Side-chain preferences of a nanobody directed at a DUF1840 protein

The target is a DUF1840 domain-containing protein from Comamonadaceae.

Target sequence: MLYRFKSRAAPDFVMLEVHARQLLDIVGKPAAPQGIITVEQIPAAIAALEAALARENTKPAAHNHDEHAVEGHDTDAEKQHVGLHQRAAPLLHMLKDSQAESKDVTWGT

Starting nanobody, numbered sequentially and not by an antibody scheme: QLQLVETGGGLVKPGGSLRLSCVVSGFSVTDYEMAWVRQAPGKELEWVSSINAGRGTTYYEDSVKGRFTISTDNAKNTLYLQMSSLKPEDTAVYYCARFDEYLQILDYWGQGTQVTVSS

Folding the sequences together gives this model.
């Protein structure tokens, strides 16, 4: 299942459900089929994502070894290296652009 | 300017075939993983198929395996979806999309082409 994120302040992007669920959980939103982060909620959403990224910076990469789910189908090393920073970047940029222009962020499936 | 333009949709009877085309400009189809996604009325977006032409790898959703074939014509910078044994549940708007492997998102797509499978 795919999640599409929208804001009048930024281009849409589409994300895999597993990644969208992780990010919405961090932001404190249910991973419902549809939802909204209102302009009033954006500062807290940005803070939550940035706090999660700060925690990731202080962690060893040990958990990544346990999550080699694509074992035996090795791609480029860069593709295996997708961390929370990379997955959060599109939503964090959209939230920051939306904050600057006072626009809501929405999603749907 | 980046542009993806889908064509080849239409009305077809069950069991029929269609070939969708996506003409790409502004980037090379060999530099990105390219995808077909679809959305039926009132339904969720669905990843149908993708191809990484640079690596020579393909992916198909289980419901379309053996019926759909994704390919590229690199000289024409065009992505194709050959659909056969079409079923009413294949009715949807089909989008050609670019996958950004670094960000793990679909970041560009066309306006879509309607495929209707009905008796």
């Amino acid at each position: 299942m795919l999640y599409r994120f929208k804001s009048r302040a930024a281009p849409d992007f589409v994300m895999l459900e597993v990644h969208a669920r992780q990010l919405l959980d961090i932001v404190g939103k249910p991973a419902a089929p549809q939802g909204i982060i209102t302009v009033e909620q954006i500062p807290a959403a940005i803070a939550a994502l940035e706090a999660a990224l700060a925690r990731e910076n202080t962690k060893p990469a040990a958990h990544n070894h346990d999550e080699h789910a694509v074992e035996g189908h090795d791609t480029d090393a860069e593709k295996q290296h997708v961390g929370l920073h990379q997955r959060a970047a599109p939503l964090l940029h959209m939230l920051k652009d939306s904050q600057a222009e006072s626009k809501d962020v929405t999603w749907g499936t | 300017q980046l542009q993806l333009v889908e064509t080849g949709g239409g009305l077809v009877k069950p069991g029929g075939s269609l070939r969708l085309s996506c003409v790409v400009s502004g980037f090379s189809v060999t530099d990105y993983e390219m995808a077909w996604v679809r959305q039926a009325p009132g339904k969720e977006l669905e990843w149908v198929s993708s191809i990484n032409a640079g690596r020579g790898t393909t992916y198909y959703e289980d419901s379309v395996k053996g019926r759909f074939t994704i390919s590229t014509d690199n000289a024409k910078n065009t992505l194709y979806l050959q659909m056969s044994s079409l079923k009413p549940e294949d009715t949807a708007v089909y989008y050609c999309a670019r996958f950004d492997e670094y960000l793990q998102i679909l970041d560009y797509w066309g306006q879509g082409t309607q495929v209707t499978v009905s008796s």

Every structure and binding effect described here is predicted by computation, not measured.

As a result of R55Y and I105D in the binder, much of the starting design's predicted affinity is lost. Binder Arg55, in CDR2, originally lies near the like charge of target Lys79, while Ile105, in CDR3, rests against target Phe13, Met15 and Pro90. The variant cannot be placed reliably on the target. A carboxylate probably suits that nonpolar patch badly, although the two effects are not separated.

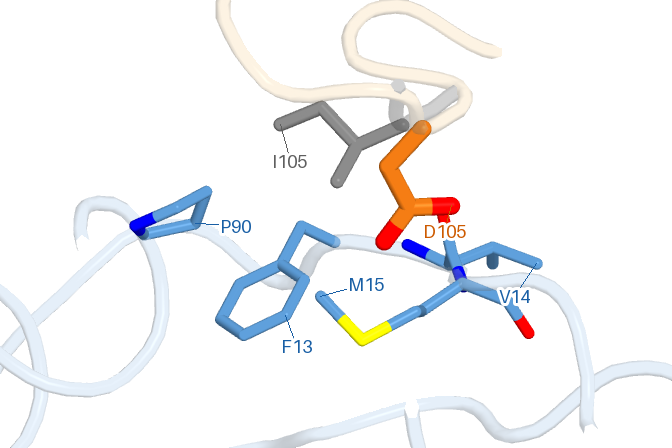
I105D, overlaid on the earlier pose near target Phe13, Val14, Met15 and Pro90, with the old side chain gray, the new one orange and target residues blue. The close-ups each come from a single predicted structure, whose polar contacts are dashed; the description keeps to bonds found in a majority of the models.

The R55Y and L103S variant shows far poorer predicted binding than the starting design, which remains the baseline. Binder Leu103, in CDR3, covers target Pro90. Serine may be too short to do the same, but no dependable complex emerges, and R55Y could also be responsible.

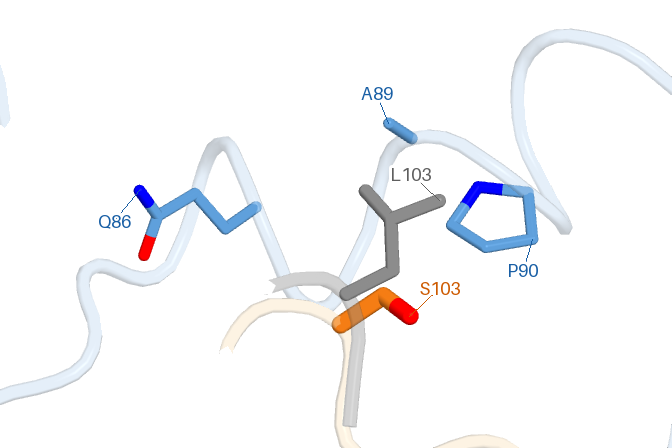
L103S beside target Gln86, Ala89 and Pro90.

Should R55D be made alone, recognition of the target is expected to deteriorate. Reversing the charge might seem to relieve repulsion from target Lys79, yet the binder's placement becomes uncertain. The baseline contacts do not explain this result.

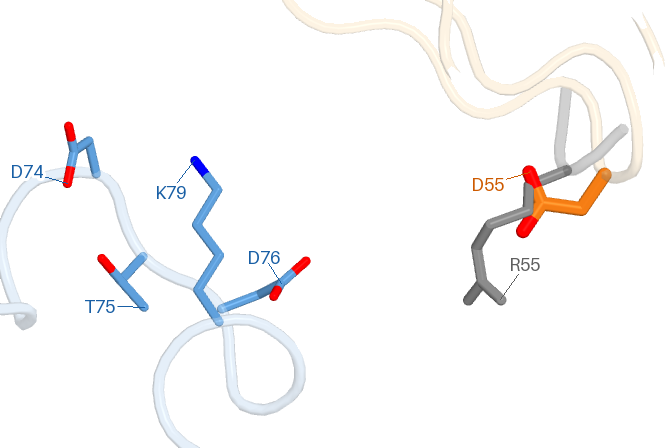
R55D with target Asp74, Thr75, Asp76 and Lys79.

With N52Y and L103D, modelled affinity falls sharply. Binder Asn52, in CDR2, has no stable contact to lose, whereas Leu103 lies against target Pro90. A short, charged side chain is plausibly a poor partner for the proline ring, though the new arrangement is unresolved and the added tyrosine may contribute.

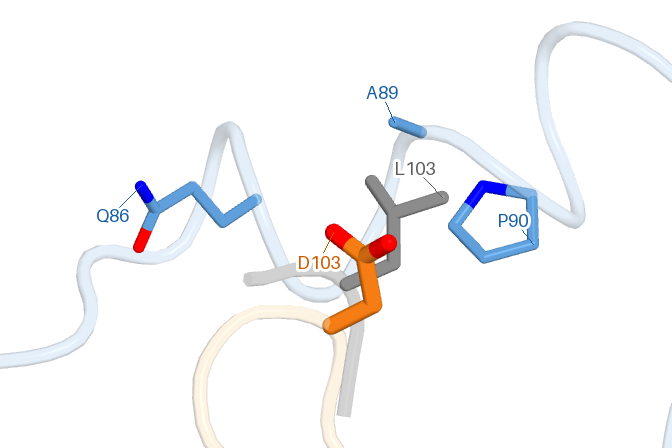
L103D near target Gln86, Ala89 and Pro90.

The R55H and Y102F variant shows poorer computed binding. Histidine largely removes the positive charge near target Lys79, and phenylalanine drops the hydroxyl from a CDR3 ring that leans on target Gln86. Without a trustworthy structure, the loss cannot be assigned to either change.

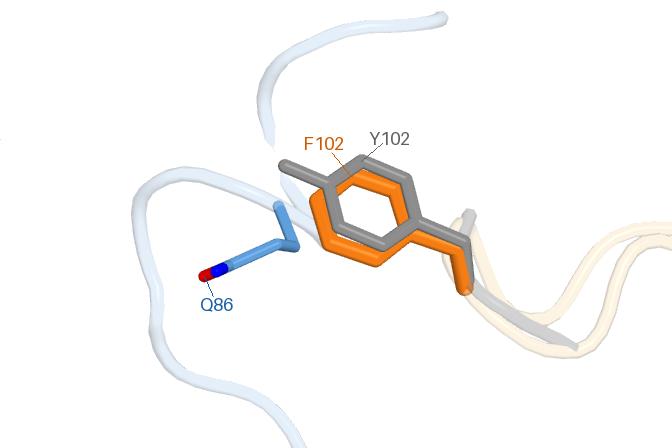
Y102F next to target Gln86.

Should Y102D and L103Q be made, recognition is predicted to improve. Binder Asp102 only grazes target Gln86 and Arg87, Gln103 keeps the contact with target Pro90, and the unchanged Gln104 now settles against target Arg87. Aspartate may benefit from the nearby positive charge, while glutamine appears long enough to stand in for leucine. Both mutations enter the baseline, with their separate contributions unknown.

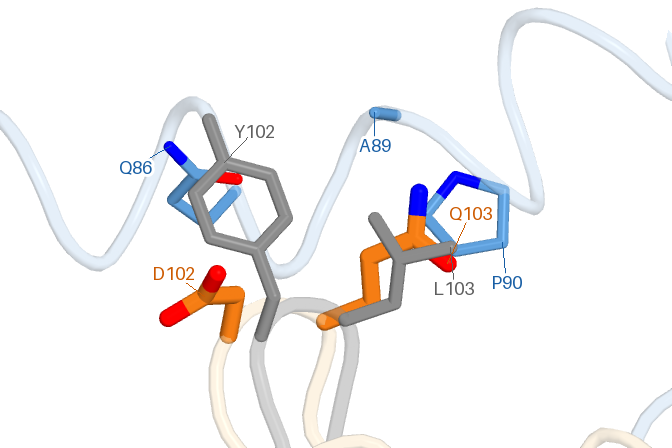
L103Q and Y102D with target Gln86, Ala89 and Pro90.

As a result of Q104N and I105R, predicted affinity drops far below the new baseline. There, binder Gln104 hydrogen-bonds to target His19 and lies against both it and Arg87, while Ile105 fits among target Phe13, Val14, Met15 and Pro90. The variant has no well-defined binding mode. The shorter amide may fall out of reach, and arginine would bring charge into a nonpolar site.

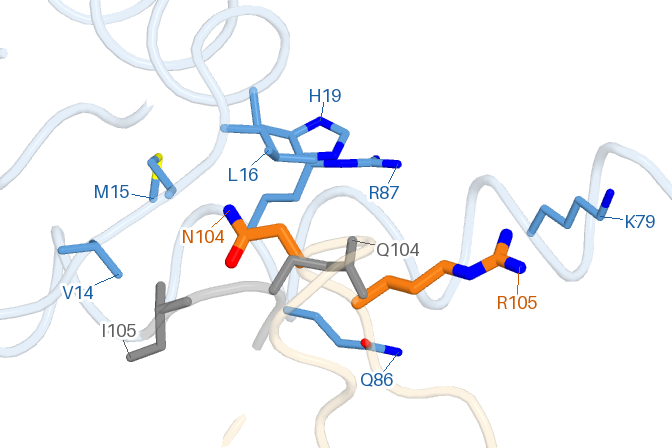
Q104N and I105R among target Val14, Met15, Leu16, His19, Lys79, Gln86 and Arg87.

The D102N and I105F variant shows much poorer modelled binding. Asparagine removes the charge near target Arg87, and phenylalanine puts a broad, rigid ring where isoleucine meets target Phe13 and Pro90. Crowding is a reasonable inference, but the geometry is too uncertain to confirm it.

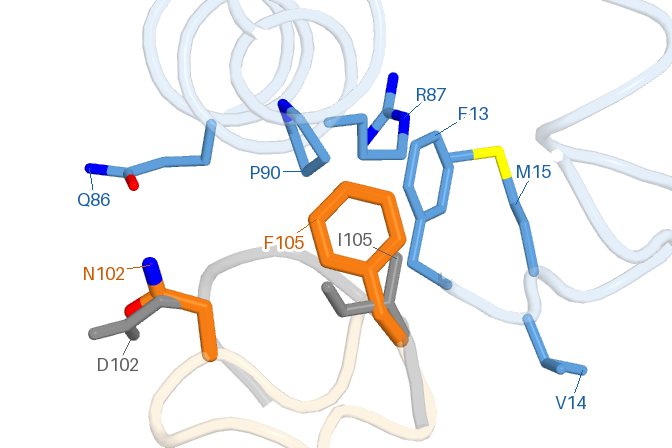
I105F and D102N, overlaid on the earlier pose, with target Phe13, Val14, Met15, Gln86, Arg87 and Pro90.

Should L106H be made, recognition is expected to deteriorate severely. Binder Leu106, in CDR3, both touches target Val14 and forms a backbone-to-backbone hydrogen bond with this strand residue. Histidine retains the same backbone groups, yet no settled complex is found, which suggests that the pairing needs support from a fitting nonpolar side chain.

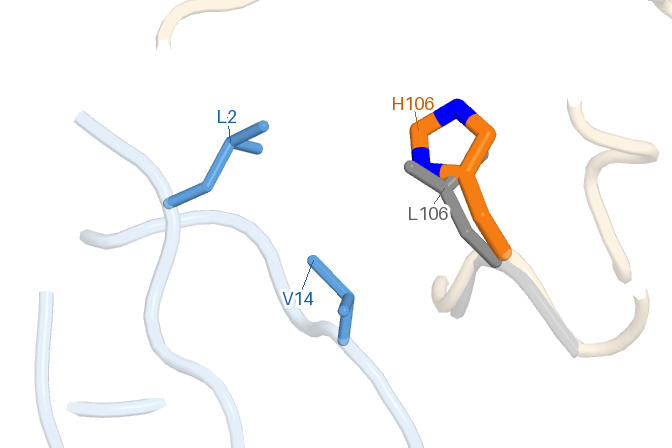
L106H, superposed on the earlier pose, beside target Leu2 and Val14.

Following S28T and Q104L, a great deal of computed affinity is lost. Binder Ser28, in CDR1, makes no lasting target contact, and leucine cannot reproduce the hydrogen bond from Gln104 to target His19. That bond may matter in this baseline, but the variant's orientation is unclear and neither mutation is isolated.

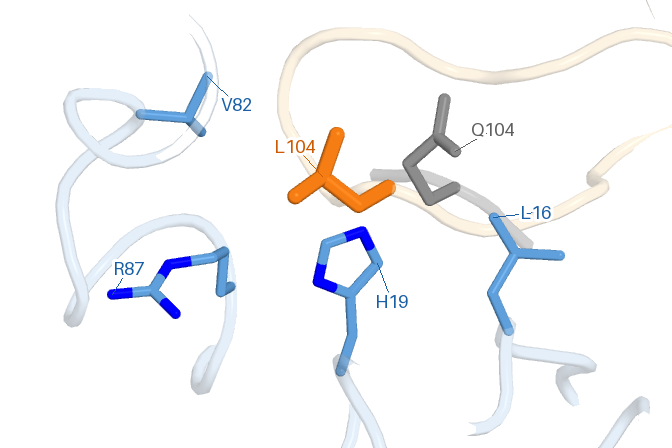
Q104L with target Leu16, His19, Val82 and Arg87.

The D102G and L106D variant shows far weaker predicted binding. Glycine gives up the light contact with target Gln86 and Arg87 and may loosen CDR3, while aspartate would set a charge against nonpolar target Val14. Both are possible causes, since the binder finds no consistent position.

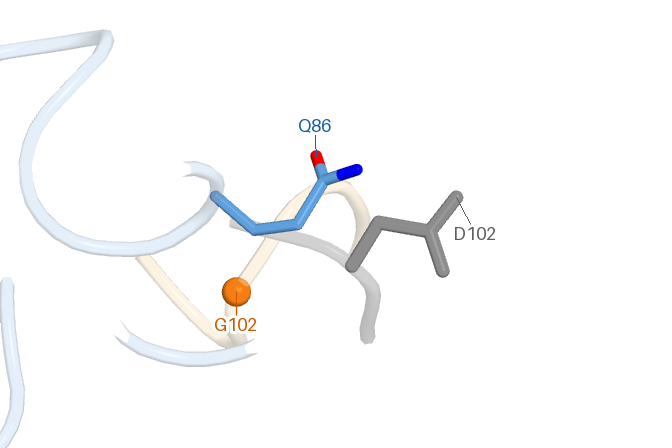
D102G, overlaid on the earlier pose, beside target Gln86.

Should Q104L and I105M be made, recognition is predicted to worsen greatly. This pair removes the amide that bonds to target His19, and replaces the branched side chain facing target Phe13 and Pro90 with a flexible one. Either change could account for the lack of a reliable complex.

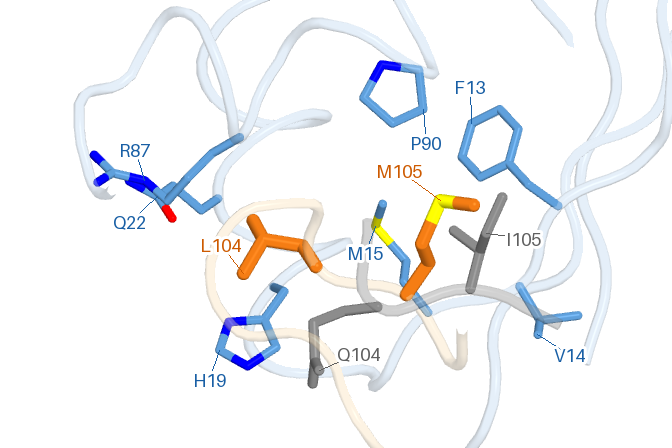
Q104L and I105M among target Phe13, Val14, Met15, His19, Gln22, Arg87 and Pro90.

As a result of Q103I and L106W, modelled affinity declines steeply. Isoleucine changes the shape presented to target Pro90, and tryptophan may be too bulky for the space leucine occupies beside target Val14. The structure is too doubtful to distinguish these explanations.

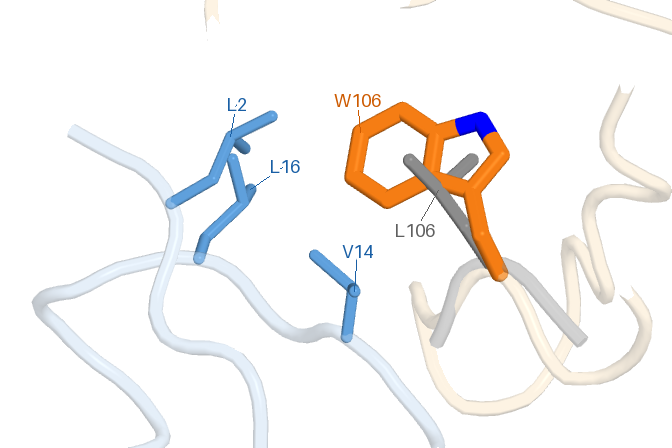
L106W near target Leu2, Val14 and Leu16.

The I105M variant shows far poorer computed binding. Methionine is nonpolar and similar in volume to isoleucine, yet this mutation alone leaves the complex ill defined. The site formed by target Phe13, Val14, Met15 and Pro90 therefore seems to select for shape as well as hydrophobicity.

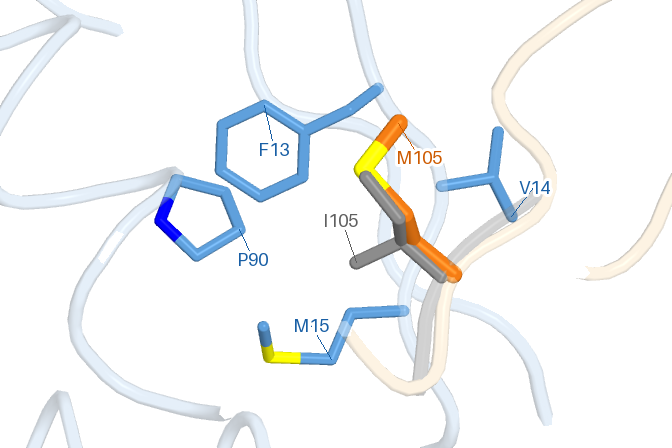
I105M, superposed on the earlier pose, with target Phe13, Val14, Met15 and Pro90.

Should A53V and Q103Y be made, recognition is expected to improve. Where binder Gln103 meets only target Pro90, Tyr103 spreads across target Gln86, Ala89 and Pro90. Position 53, in CDR2, has no persistent contact before or after, and binder Gln104 loses its hydrogen bond to target His19. Broader coverage of the helix plausibly outweighs that loss, although an indirect effect of valine cannot be excluded. Both mutations join the baseline.

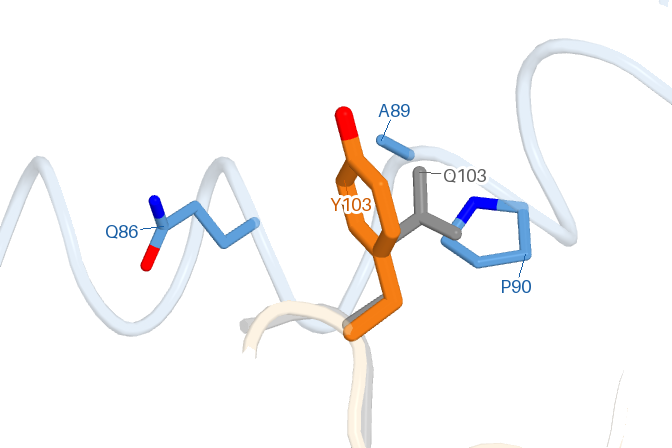
Q103Y beside target Gln86, Ala89 and Pro90.

With Q104Y and I105V, much of the predicted affinity is lost. Tyrosine adds bulk where binder Gln104 touches target His19, and valine, one carbon smaller than isoleucine, may underfill the nonpolar site around target Phe13 and Pro90. No credible arrangement emerges to test either idea.

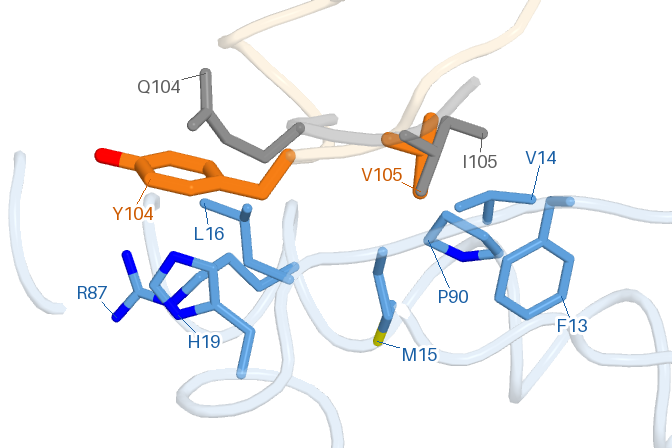
I105V and Q104Y among target Phe13, Val14, Met15, Leu16, His19, Arg87 and Pro90.

The Q104L variant shows better modelled binding and becomes the baseline. Binder Gln104 touches only target His19, whereas Leu104 lies against target His19, Lys79, Val82 and Arg87, and binder Arg55 gains a salt bridge to target Glu78. Leucine probably suits the valine and the aliphatic stems of the charged residues. The same mutation appeared in two much weaker variants, but those carried a second change and came from a baseline in which glutamine still had a hydrogen bond to lose.

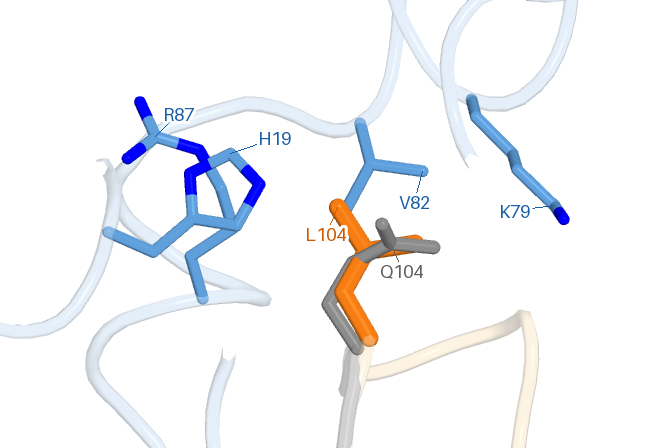
Q104L, with the old binder laid onto the new pose, among target His19, Lys79, Val82 and Arg87.

This last variant is the best overall. It differs from the start by A53V, Y102D, L103Y and Q104L, and has far better predicted binding and a confidently modelled interface.

Final nanobody: QLQLVETGGGLVKPGGSLRLSCVVSGFSVTDYEMAWVRQAPGKELEWVSSINVGRGTTYYEDSVKGRFTISTDNAKNTLYLQMSSLKPEDTAVYYCARFDEDYLILDYWGQGTQVTVSS

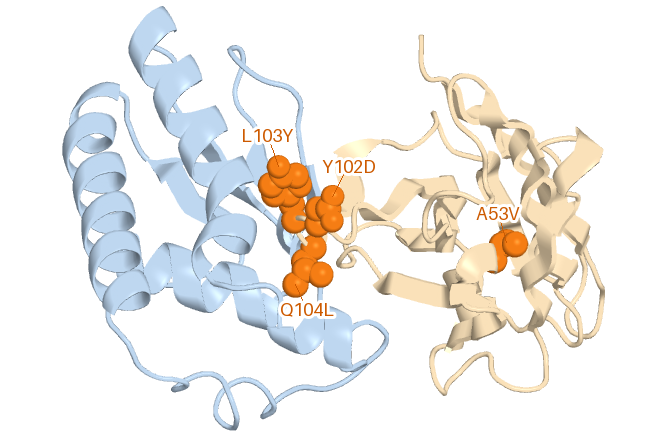
The final complex, with the target pale blue, the binder pale orange and side chains that differ from the start as orange spheres.

The predictions favor a binder whose CDR3 carries the interface through positions 103 to 106. They prefer tyrosine at 103 across target Gln86, Ala89 and Pro90 and, in its company, leucine at 104 among target His19, Lys79, Val82 and Arg87. Isoleucine is favored at 105 against target Phe13 and Pro90, and leucine at 106, where the backbone pairs with target Val14. Binder Asp102 adds a backbone hydrogen bond with target Gln86, while binder Glu33 and Arg55 form salt bridges with target Lys79 and Glu78, respectively. The framework also contributes, though it was never varied: binder Val37, Leu45 and Trp47 cover target Leu2, and binder Trp109 rests on target Arg4, Asp12, Phe13 and Val14.

The predictions weigh most heavily against replacing binder Ile105 or Leu106, since every variant that did so fared much worse, even with a nonpolar substitute. They also disfavor replacing binder Arg55 and, on the evidence of paired mutations only, placing a short polar or charged side chain at 103.